Scientist: Which surface does this minibinder cover on its target, a heat-shock protein from Gammaproteobacteria?

Target: MISYFGPVWAGGQQVDLSHLEPFTLIIQSEKVGKPLRASVTFTNHCFSAKYGEIPHPDGDAVLWDGSKMRTFCPTRYGLSHNLPDVIRSLPDKKVILAAHETTWIYTLTIENPSGPYHLFLTVKRSPKEKRNWQDIDVIVESAYPETRNAPTTTGSWRPFVLVCGEAYLSNPKKPKKRRR

Starting binder: EFEPISKEEFIEILKEKGLDYSNVQNMGIFKDKDGKYLLYFSIRDKEDGNKVYAYYKEFKSREEVEEFLRKFLK

Computed backbone of the complex, before any changes:
């Protein structure tokens, strides 16, 4: 009984994260000419905040993102229950490229009655060893309600389905450094 | 009967320098009235990021927890 995130203890109990288990989303790609099997995964940013950004209650477990500690966030957790449905709706939506640390990441904002909900996504070709059962990776890198710091975006809004097709057709590639 | 340790004690244990938490998903530390500790943690597989292993381990003292973490997390 080992879940994708493992046990998470908060508020004096083990938190139910079953709604965030990985799943497959089928993307109908005209660009590729076939359906694509997208493996959807979530990070713990979808239900946690940076340690120190919110109070860490006594008794709560510590979560990690690499070497960075994180605190379970009840607000993000509550909103995360809608994430699977939002992700399943992405084929009808557009995304825009945002600068995020050292990577290119796609973003969109979902308007909820409780306010804006921002999603940040990586879309890439699946590694060769997984291609027997999946075609692309869709990683929900984070999802959280409105903050004062809007992401810096570039380019135009693009259909999510097109982004998926482009990711499928890309060759596995080495990280690009500064261009000469 | 194990109860969670205070945040202050938890952070004191985690401040040990040189520990590599990069594969740790989460960790909880509990203590009973007899001074025994229970460490609960999970590790994500370095090769297959979809695999997670969860463990618990009892220790007789805080020093034993710290020694375990030094060995397990380098």
């Amino acid at each position: 009984m080992i879940s994708y995130f493992g046990p998470v203890w908060a508020g004096g109990q083990q938190v139910d994260l079953s709604h965030l288990e990985p799943f497959t989303l089928i993307i109908q790609s005209e660009k590729v000419g076939k359906p694509l099997r997208a493996s959807v995964t979530f990070t713990n940013h979808c239900f946690s905040a940076k340690y120190g950004e919110i109070p860490h209650p006594d008794g709560d477990a510590v979560l990690w993102d690499g070497s960075k500690m994180r605190t379970f966030c009840p607000t993000r957790y509550g909103l995360s229950h809608n994430l699977p449905d939002v992700i399943r709706s992405l084929p009808d939506k557009k995304v825009i490229l945002a600068a995020h640390e050292t990577t290119w990441i796609y973003t969109l904002t979902i308007e909820n009655p409780s306010g804006p909900y921002h999603l940040f996504l990586t879309v890439k070709r699946s590694p060769k060893e997984k291609r027997n059962w999946q075609d692309i990776d869709v990683i929900v890198e984070s999802a959280y309600p409105e903050t004062r710091n809007a992401p810096t975006t570039t380019g135009s809004w693009r259909p999510f389905v097109l982004v998926c097709g482009e990711a499928y057709l890309s060759n596995p590639k080495k990280p690009k450094k500064r261009r000469r | 009967e194990f109860e969670p340790i205070s945040k202050e004690e938890f952070i004191e244990i985690l401040k040990e320098k040189g520990l590599d938490y990069s594969n740790v998903q989460n960790m909880g530390i509990f203590k009973d009235k007899d001074g025994k500790y229970l460490l609960y943690f999970s590790i994500r597989d370095k090769e297959d990021g979809n695999k997670v292993y969860a463990y618990y381990k009892e220790f007789k003292s805080r020093e034993e927890v710290e020694e375990f973490l030094r060995k397990f997390l380098k």

Colleague: It covers loops near the target's N-terminus, an acidic loop, and a strand that pairs with its own first strand. All structures and binding effects here are computed, not measured.

Scientist: Binder L14 touches target V62 and W64, while binder N26 hydrogen-bonds to the target's F5 and P7 backbone. Does L14Y with N26V raise binding?

Colleague: It doesn't; predicted binding falls steeply, and no reliable pose emerges. Valine cannot make those side-chain bonds, and tyrosine may crowd the target strand.

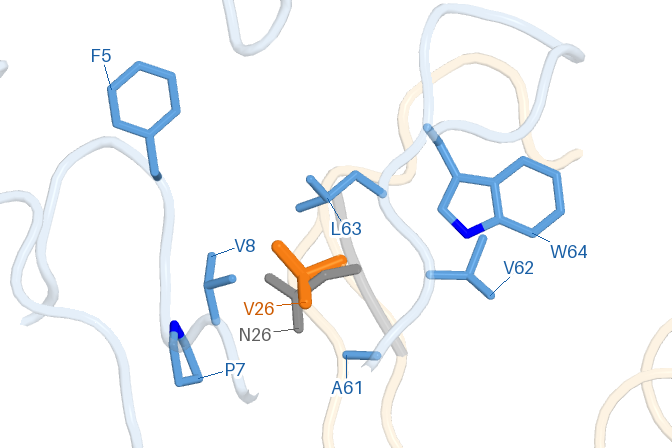
Binder N26V, old side chain gray and new orange, near target F5, P7 and L63 in blue. These views use one predicted model apiece and draw its polar contacts as dashes; only those that persist from model to model count as bonds in the text.

Scientist: Binder P4 rests on target G59. How does P4A with L14V affect affinity?

Colleague: It probably lowers it greatly. The binder's placement is uncertain; alanine may loosen the loop, and valine may reach the target poorly.

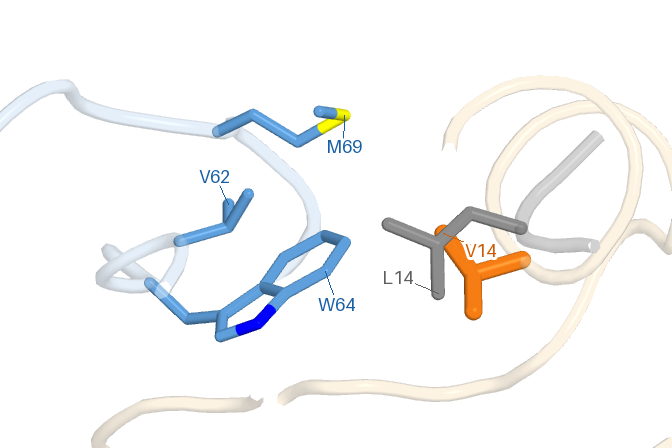
Binder L14V beside target V62, W64 and M69.

Scientist: Binder K7, in the first helix, lies against target H56 and D58. Can K7E with L14M out-bind the running best?

Colleague: No, it is predicted to fall far short. Binder E7 hydrogen-bonds to target Y51 but may be repelled by target D58, and the methionine only grazes target W64.

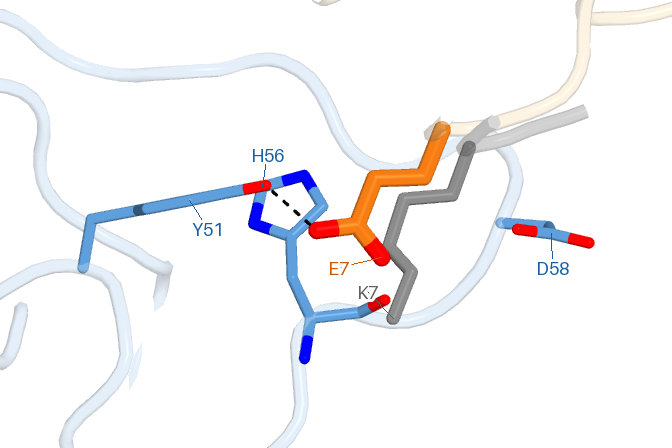
Binder K7E near target Y51, H56 and D58.

Scientist: Binder F10 contacts target A61 and V62. Would F10Y with L14F impair recognition?

Colleague: Yes, severely, in the prediction. No dependable pose remains, perhaps because both helix side chains grow.

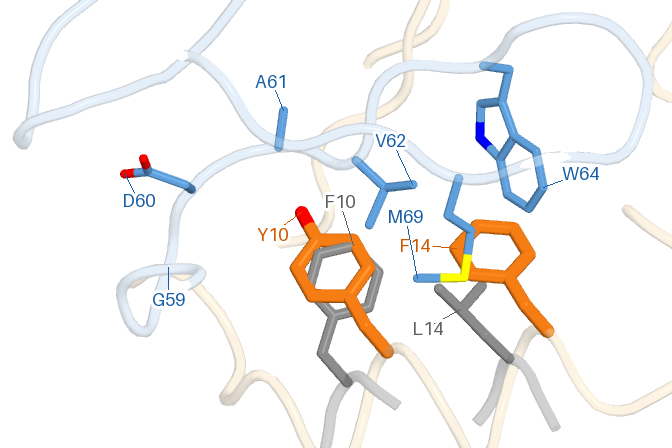
Binder F10Y and L14F near target A61, V62 and W64.

Scientist: In the binder's loops, S6 brushes target D58 and Y21 leans on target W64. Does S6D with Y21A raise binding?

Colleague: It doesn't; modelled binding drops sharply. The pose is unresolved, though losing an aromatic ring against tryptophan could be costly.

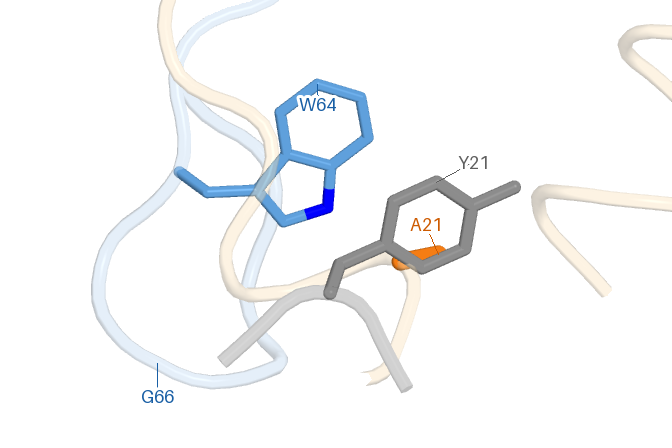
Binder Y21A, laid onto the earlier pose, near target W64 and G66.

Scientist: Binder N50 skims target Y4. What does N50P do alongside P4A, at the target G59 contact?

Colleague: It probably weakens affinity greatly. There is no trustworthy pose to explain why; removing one proline and adding another might distort both loops.

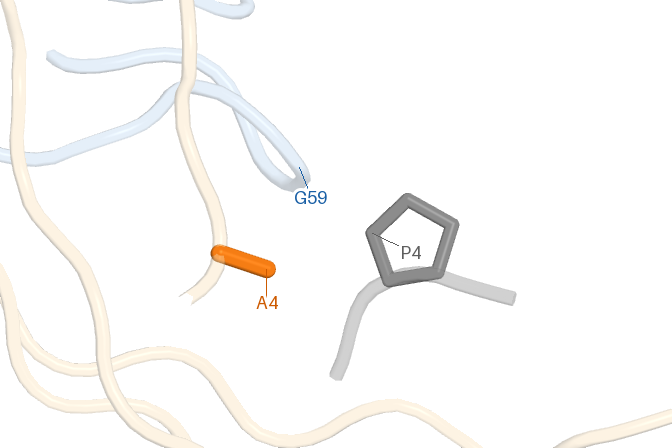
Binder P4A, laid onto the earlier pose, beside target G59.

Scientist: Besides its hydrogen bonds, binder N26 touches target L63. Can N26S, with S6D beside target D58, beat the running best?

Colleague: Yes, it is predicted to, and both changes carry forward. Binder S26 keeps the bond to target P7, while binder D6 has no lasting contact. Serine may fit more easily against the target backbone, but this step doesn't isolate it.

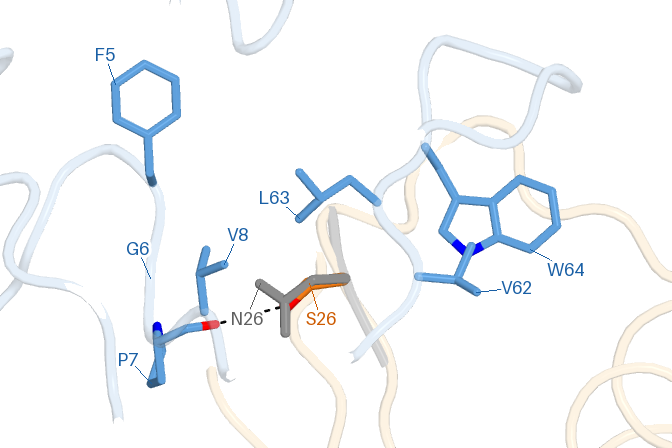
Binder N26S near target F5, P7 and L63.

Scientist: Binder M27 pairs backbones with target V62. Would M27A, with D6S at the contact-free position, impair recognition?

Colleague: Yes, the computed loss is large. Alanine keeps the pairing and touches target W64, while binder K7 loses a hydrogen bond to target H56. These contacts don't clearly explain such a drop.

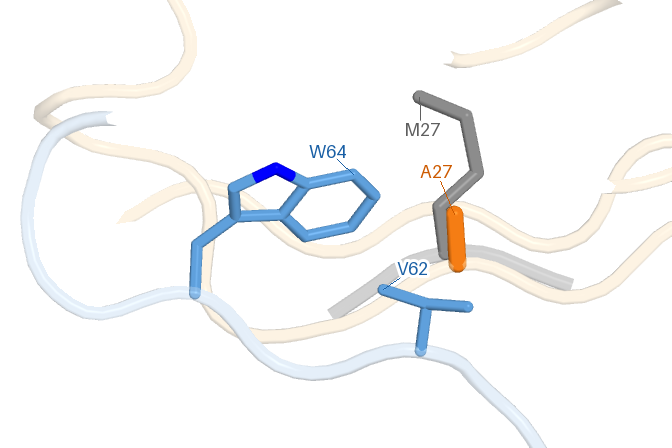
Binder M27A beside target V62 and W64.

Scientist: On the binder's strands, Y40 covers target P7 and W9, and V52 meets target F5. Does Y40F with V52I raise binding?

Colleague: It doesn't; predicted binding declines. Isoleucine adds target I2, but phenylalanine loses target W9, which may matter more.

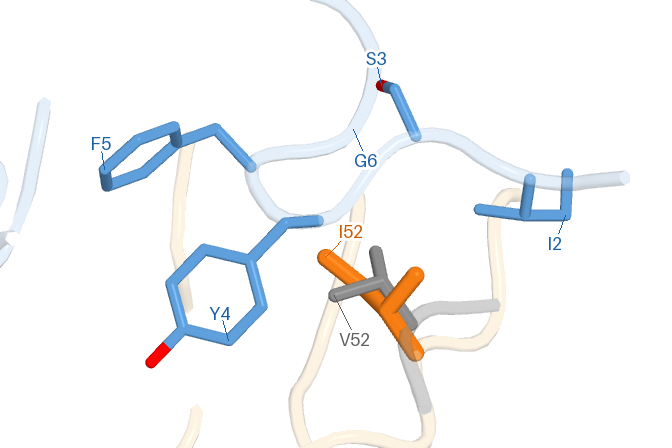
Binder V52I near target I2, Y4 and F5.

Scientist: Neither D6 nor I43 of the binder steadily touches the target. How does D6S with I43V affect affinity?

Colleague: It probably leaves it about unchanged, so neither is kept. Serine brushes target D58 again. The tie suggests that N26S mattered more than S6D earlier.

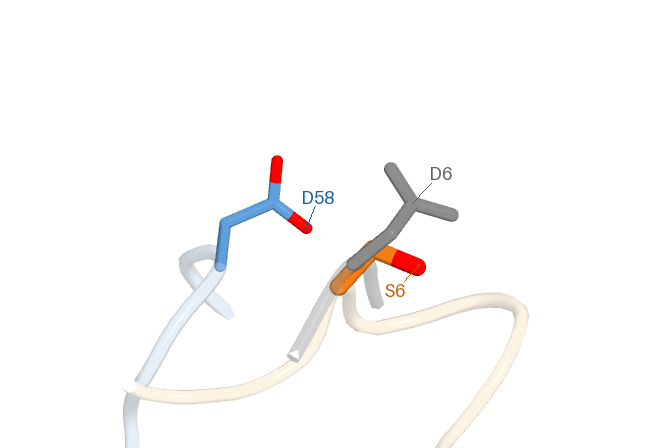
Binder D6S beside target D58.

Scientist: Binder G28 scarcely reaches target A61. Can G28D, with Y21F at the target W64 contact, out-bind the running best?

Colleague: No, it is expected to bind far less well. Phenylalanine retains target W64, and aspartate meets target A61, where its charge may be unwelcome beside the acidic loop.

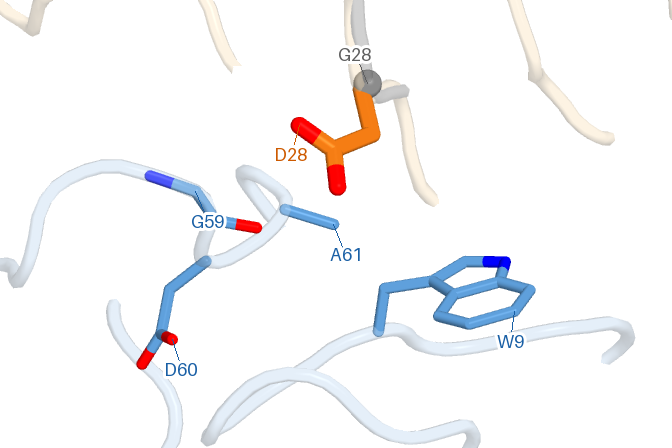
Binder G28D near target W9, D60 and A61.

Scientist: Binder F30 grazes target W9. Would F30Y impair recognition together with Y21L, which replaces the ring on target W64?

Colleague: Yes, heavily, by prediction. Leucine still touches target W64 and the new tyrosine bonds to target G59's backbone. However, the binder helix loses contacts with target Y51 and V62, suggesting an unfavorable shift.

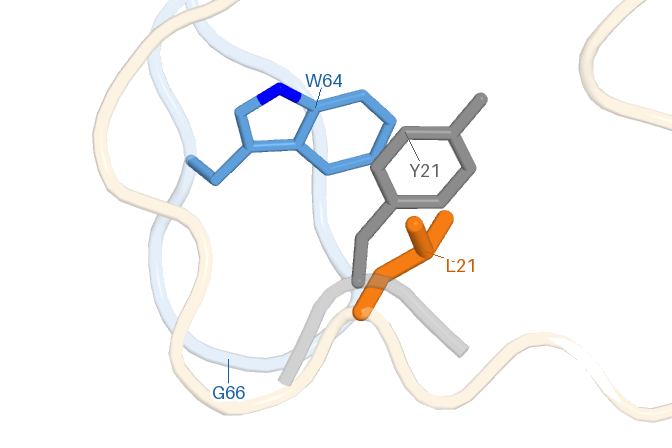
Binder Y21L near target W64 and G66.

Scientist: Does binding rise with Y21F, again at target W64, plus M27L, where the binder pairs with target V62?

Colleague: It doesn't; computed binding falls a long way. Both new residues touch target W64 and the pairing survives. Binder V52 loses target F5, but the cause is unclear.

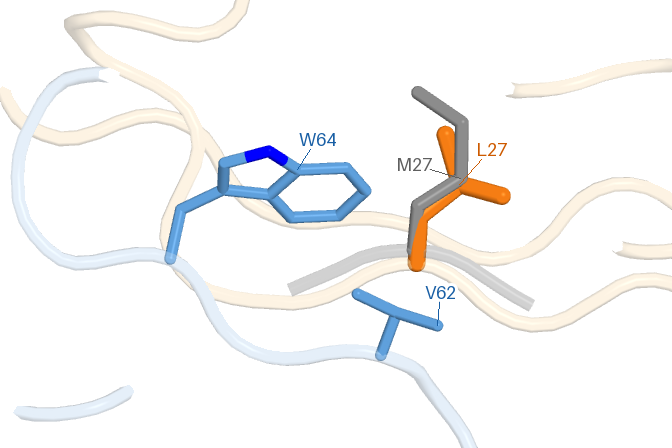
Binder M27L beside target V62 and W64.

Scientist: Binder S26 bonds to target P7, and binder G49 skims target Y4. What does S26N with G49P do to affinity?

Colleague: It probably reduces it sharply. Asparagine keeps the bond and adds target V8 and L63, while proline brushes target Y4 and K130. The larger side chain may fit worse, or proline may strain the loop.

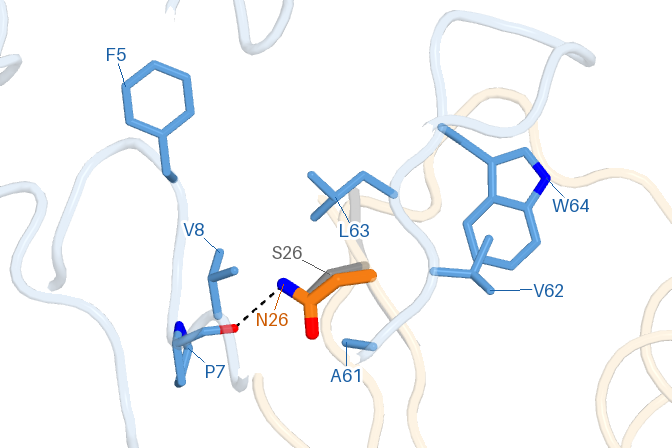
Binder S26N near target P7, V8 and L63.

Scientist: Binder V24 rests on target W64, and binder G28 hardly meets target A61. Can V24M with G28I surpass the running best?

Colleague: Yes, predicted binding improves, and both are kept. Methionine stays on target W64, while isoleucine reaches target W9, G59 and A61. It plausibly fills space that glycine leaves empty, without aspartate's charge, though either change could contribute.

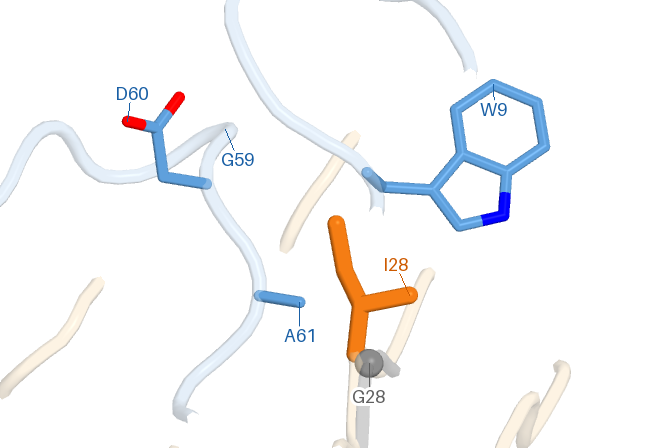
Binder G28I near target W9, G59 and A61.

Scientist: Binder I5 lightly touches target D58. Would I5Y, with Y21V at the target W64 contact, impair recognition?

Colleague: Yes, modelled recognition suffers greatly. The new tyrosine finds no steady partner. Valine touches target W64, but binder F10 loses target V62 and W64, so the surrounding packing may be disturbed.

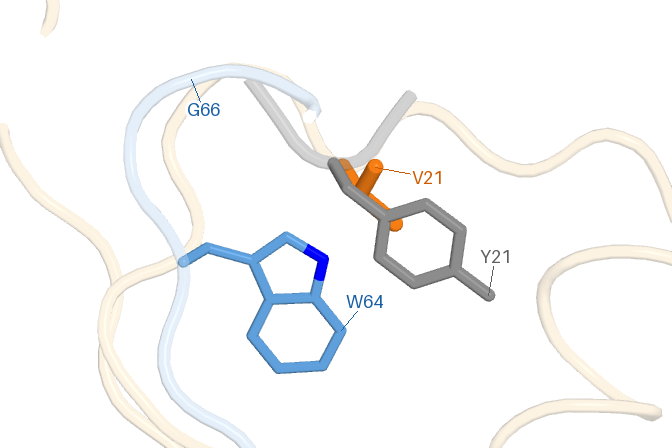
Binder Y21V near target W64 and G66.

Scientist: Binder M27 now contacts target V62 and W64, and binder I28 spans target W9, G59 and A61. Does M27F with I28F raise binding?

Colleague: It doesn't; predicted binding plunges, with no convincing pose. Two adjacent rings may be too bulky for the paired strands.

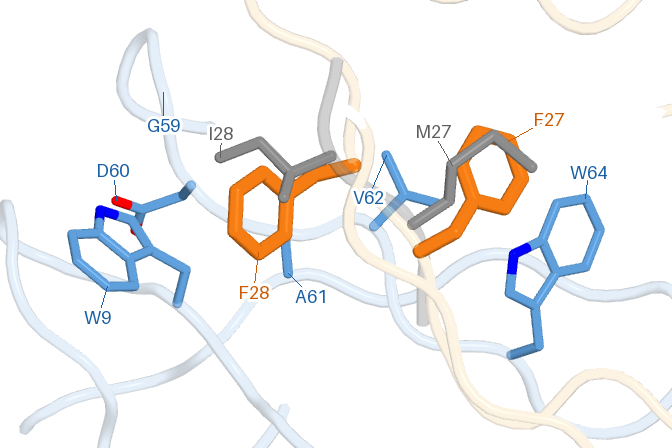
Binder M27F and I28F near target W9, A61, V62 and W64.

Scientist: Binder F10, like binder M27, contacts target V62 and W64. How does F10L with M27A affect affinity?

Colleague: It probably raises it, and both are kept. Leucine touches target V62, alanine preserves the pairing and the target W64 contact, and binder L14 regains target V62. M27A also appears in a much worse variant, so its effect may depend on its neighbors.

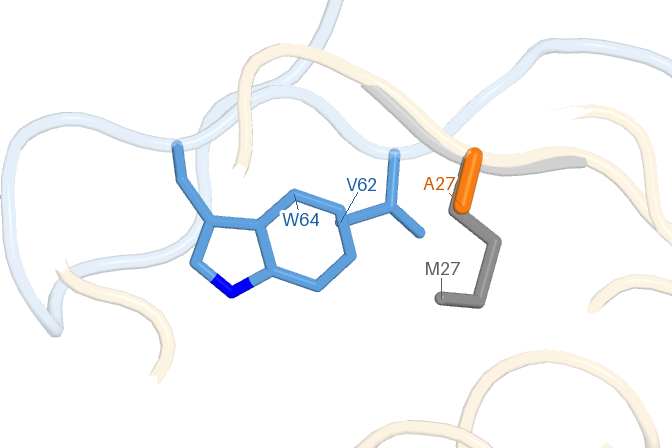
Binder M27A next to target V62 and W64.

Scientist: Which design is best overall?

Colleague: That one, carrying S6D, F10L, V24M, N26S, M27A and G28I. It is predicted to bind far better than the start, with a confidently modelled interface.

Final binder: EFEPIDKEELIEILKEKGLDYSNMQSAIIFKDKDGKYLLYFSIRDKEDGNKVYAYYKEFKSREEVEEFLRKFLK

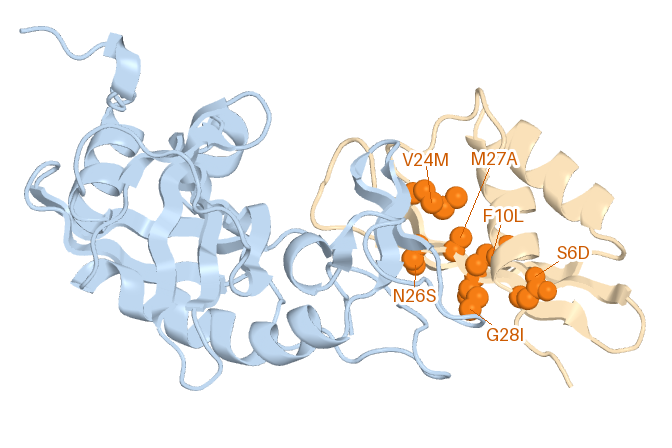
The final complex, target pale blue and binder pale orange, with side chains that differ from the start as orange spheres.

Scientist: What does this target want from a binder?

Colleague: The predictions favor backbone pairing of binder Q25 and A27 with target W64 and V62, surrounded by hydrophobic side chains at binder L10, L14, Y21 and M24. They favor a small hydrogen-bond donor at binder position 26, facing target P7, and a branched nonpolar residue at 28, between target W9 and A61. Binder Y40, R44 and V52 cover target P7, Y4 and F5, respectively.

They argue against acidic residues at binder positions 7 and 28, rings at both 27 and 28, and replacing binder L14 or Y21. Every step pairs two changes, so each single-position preference remains an inference.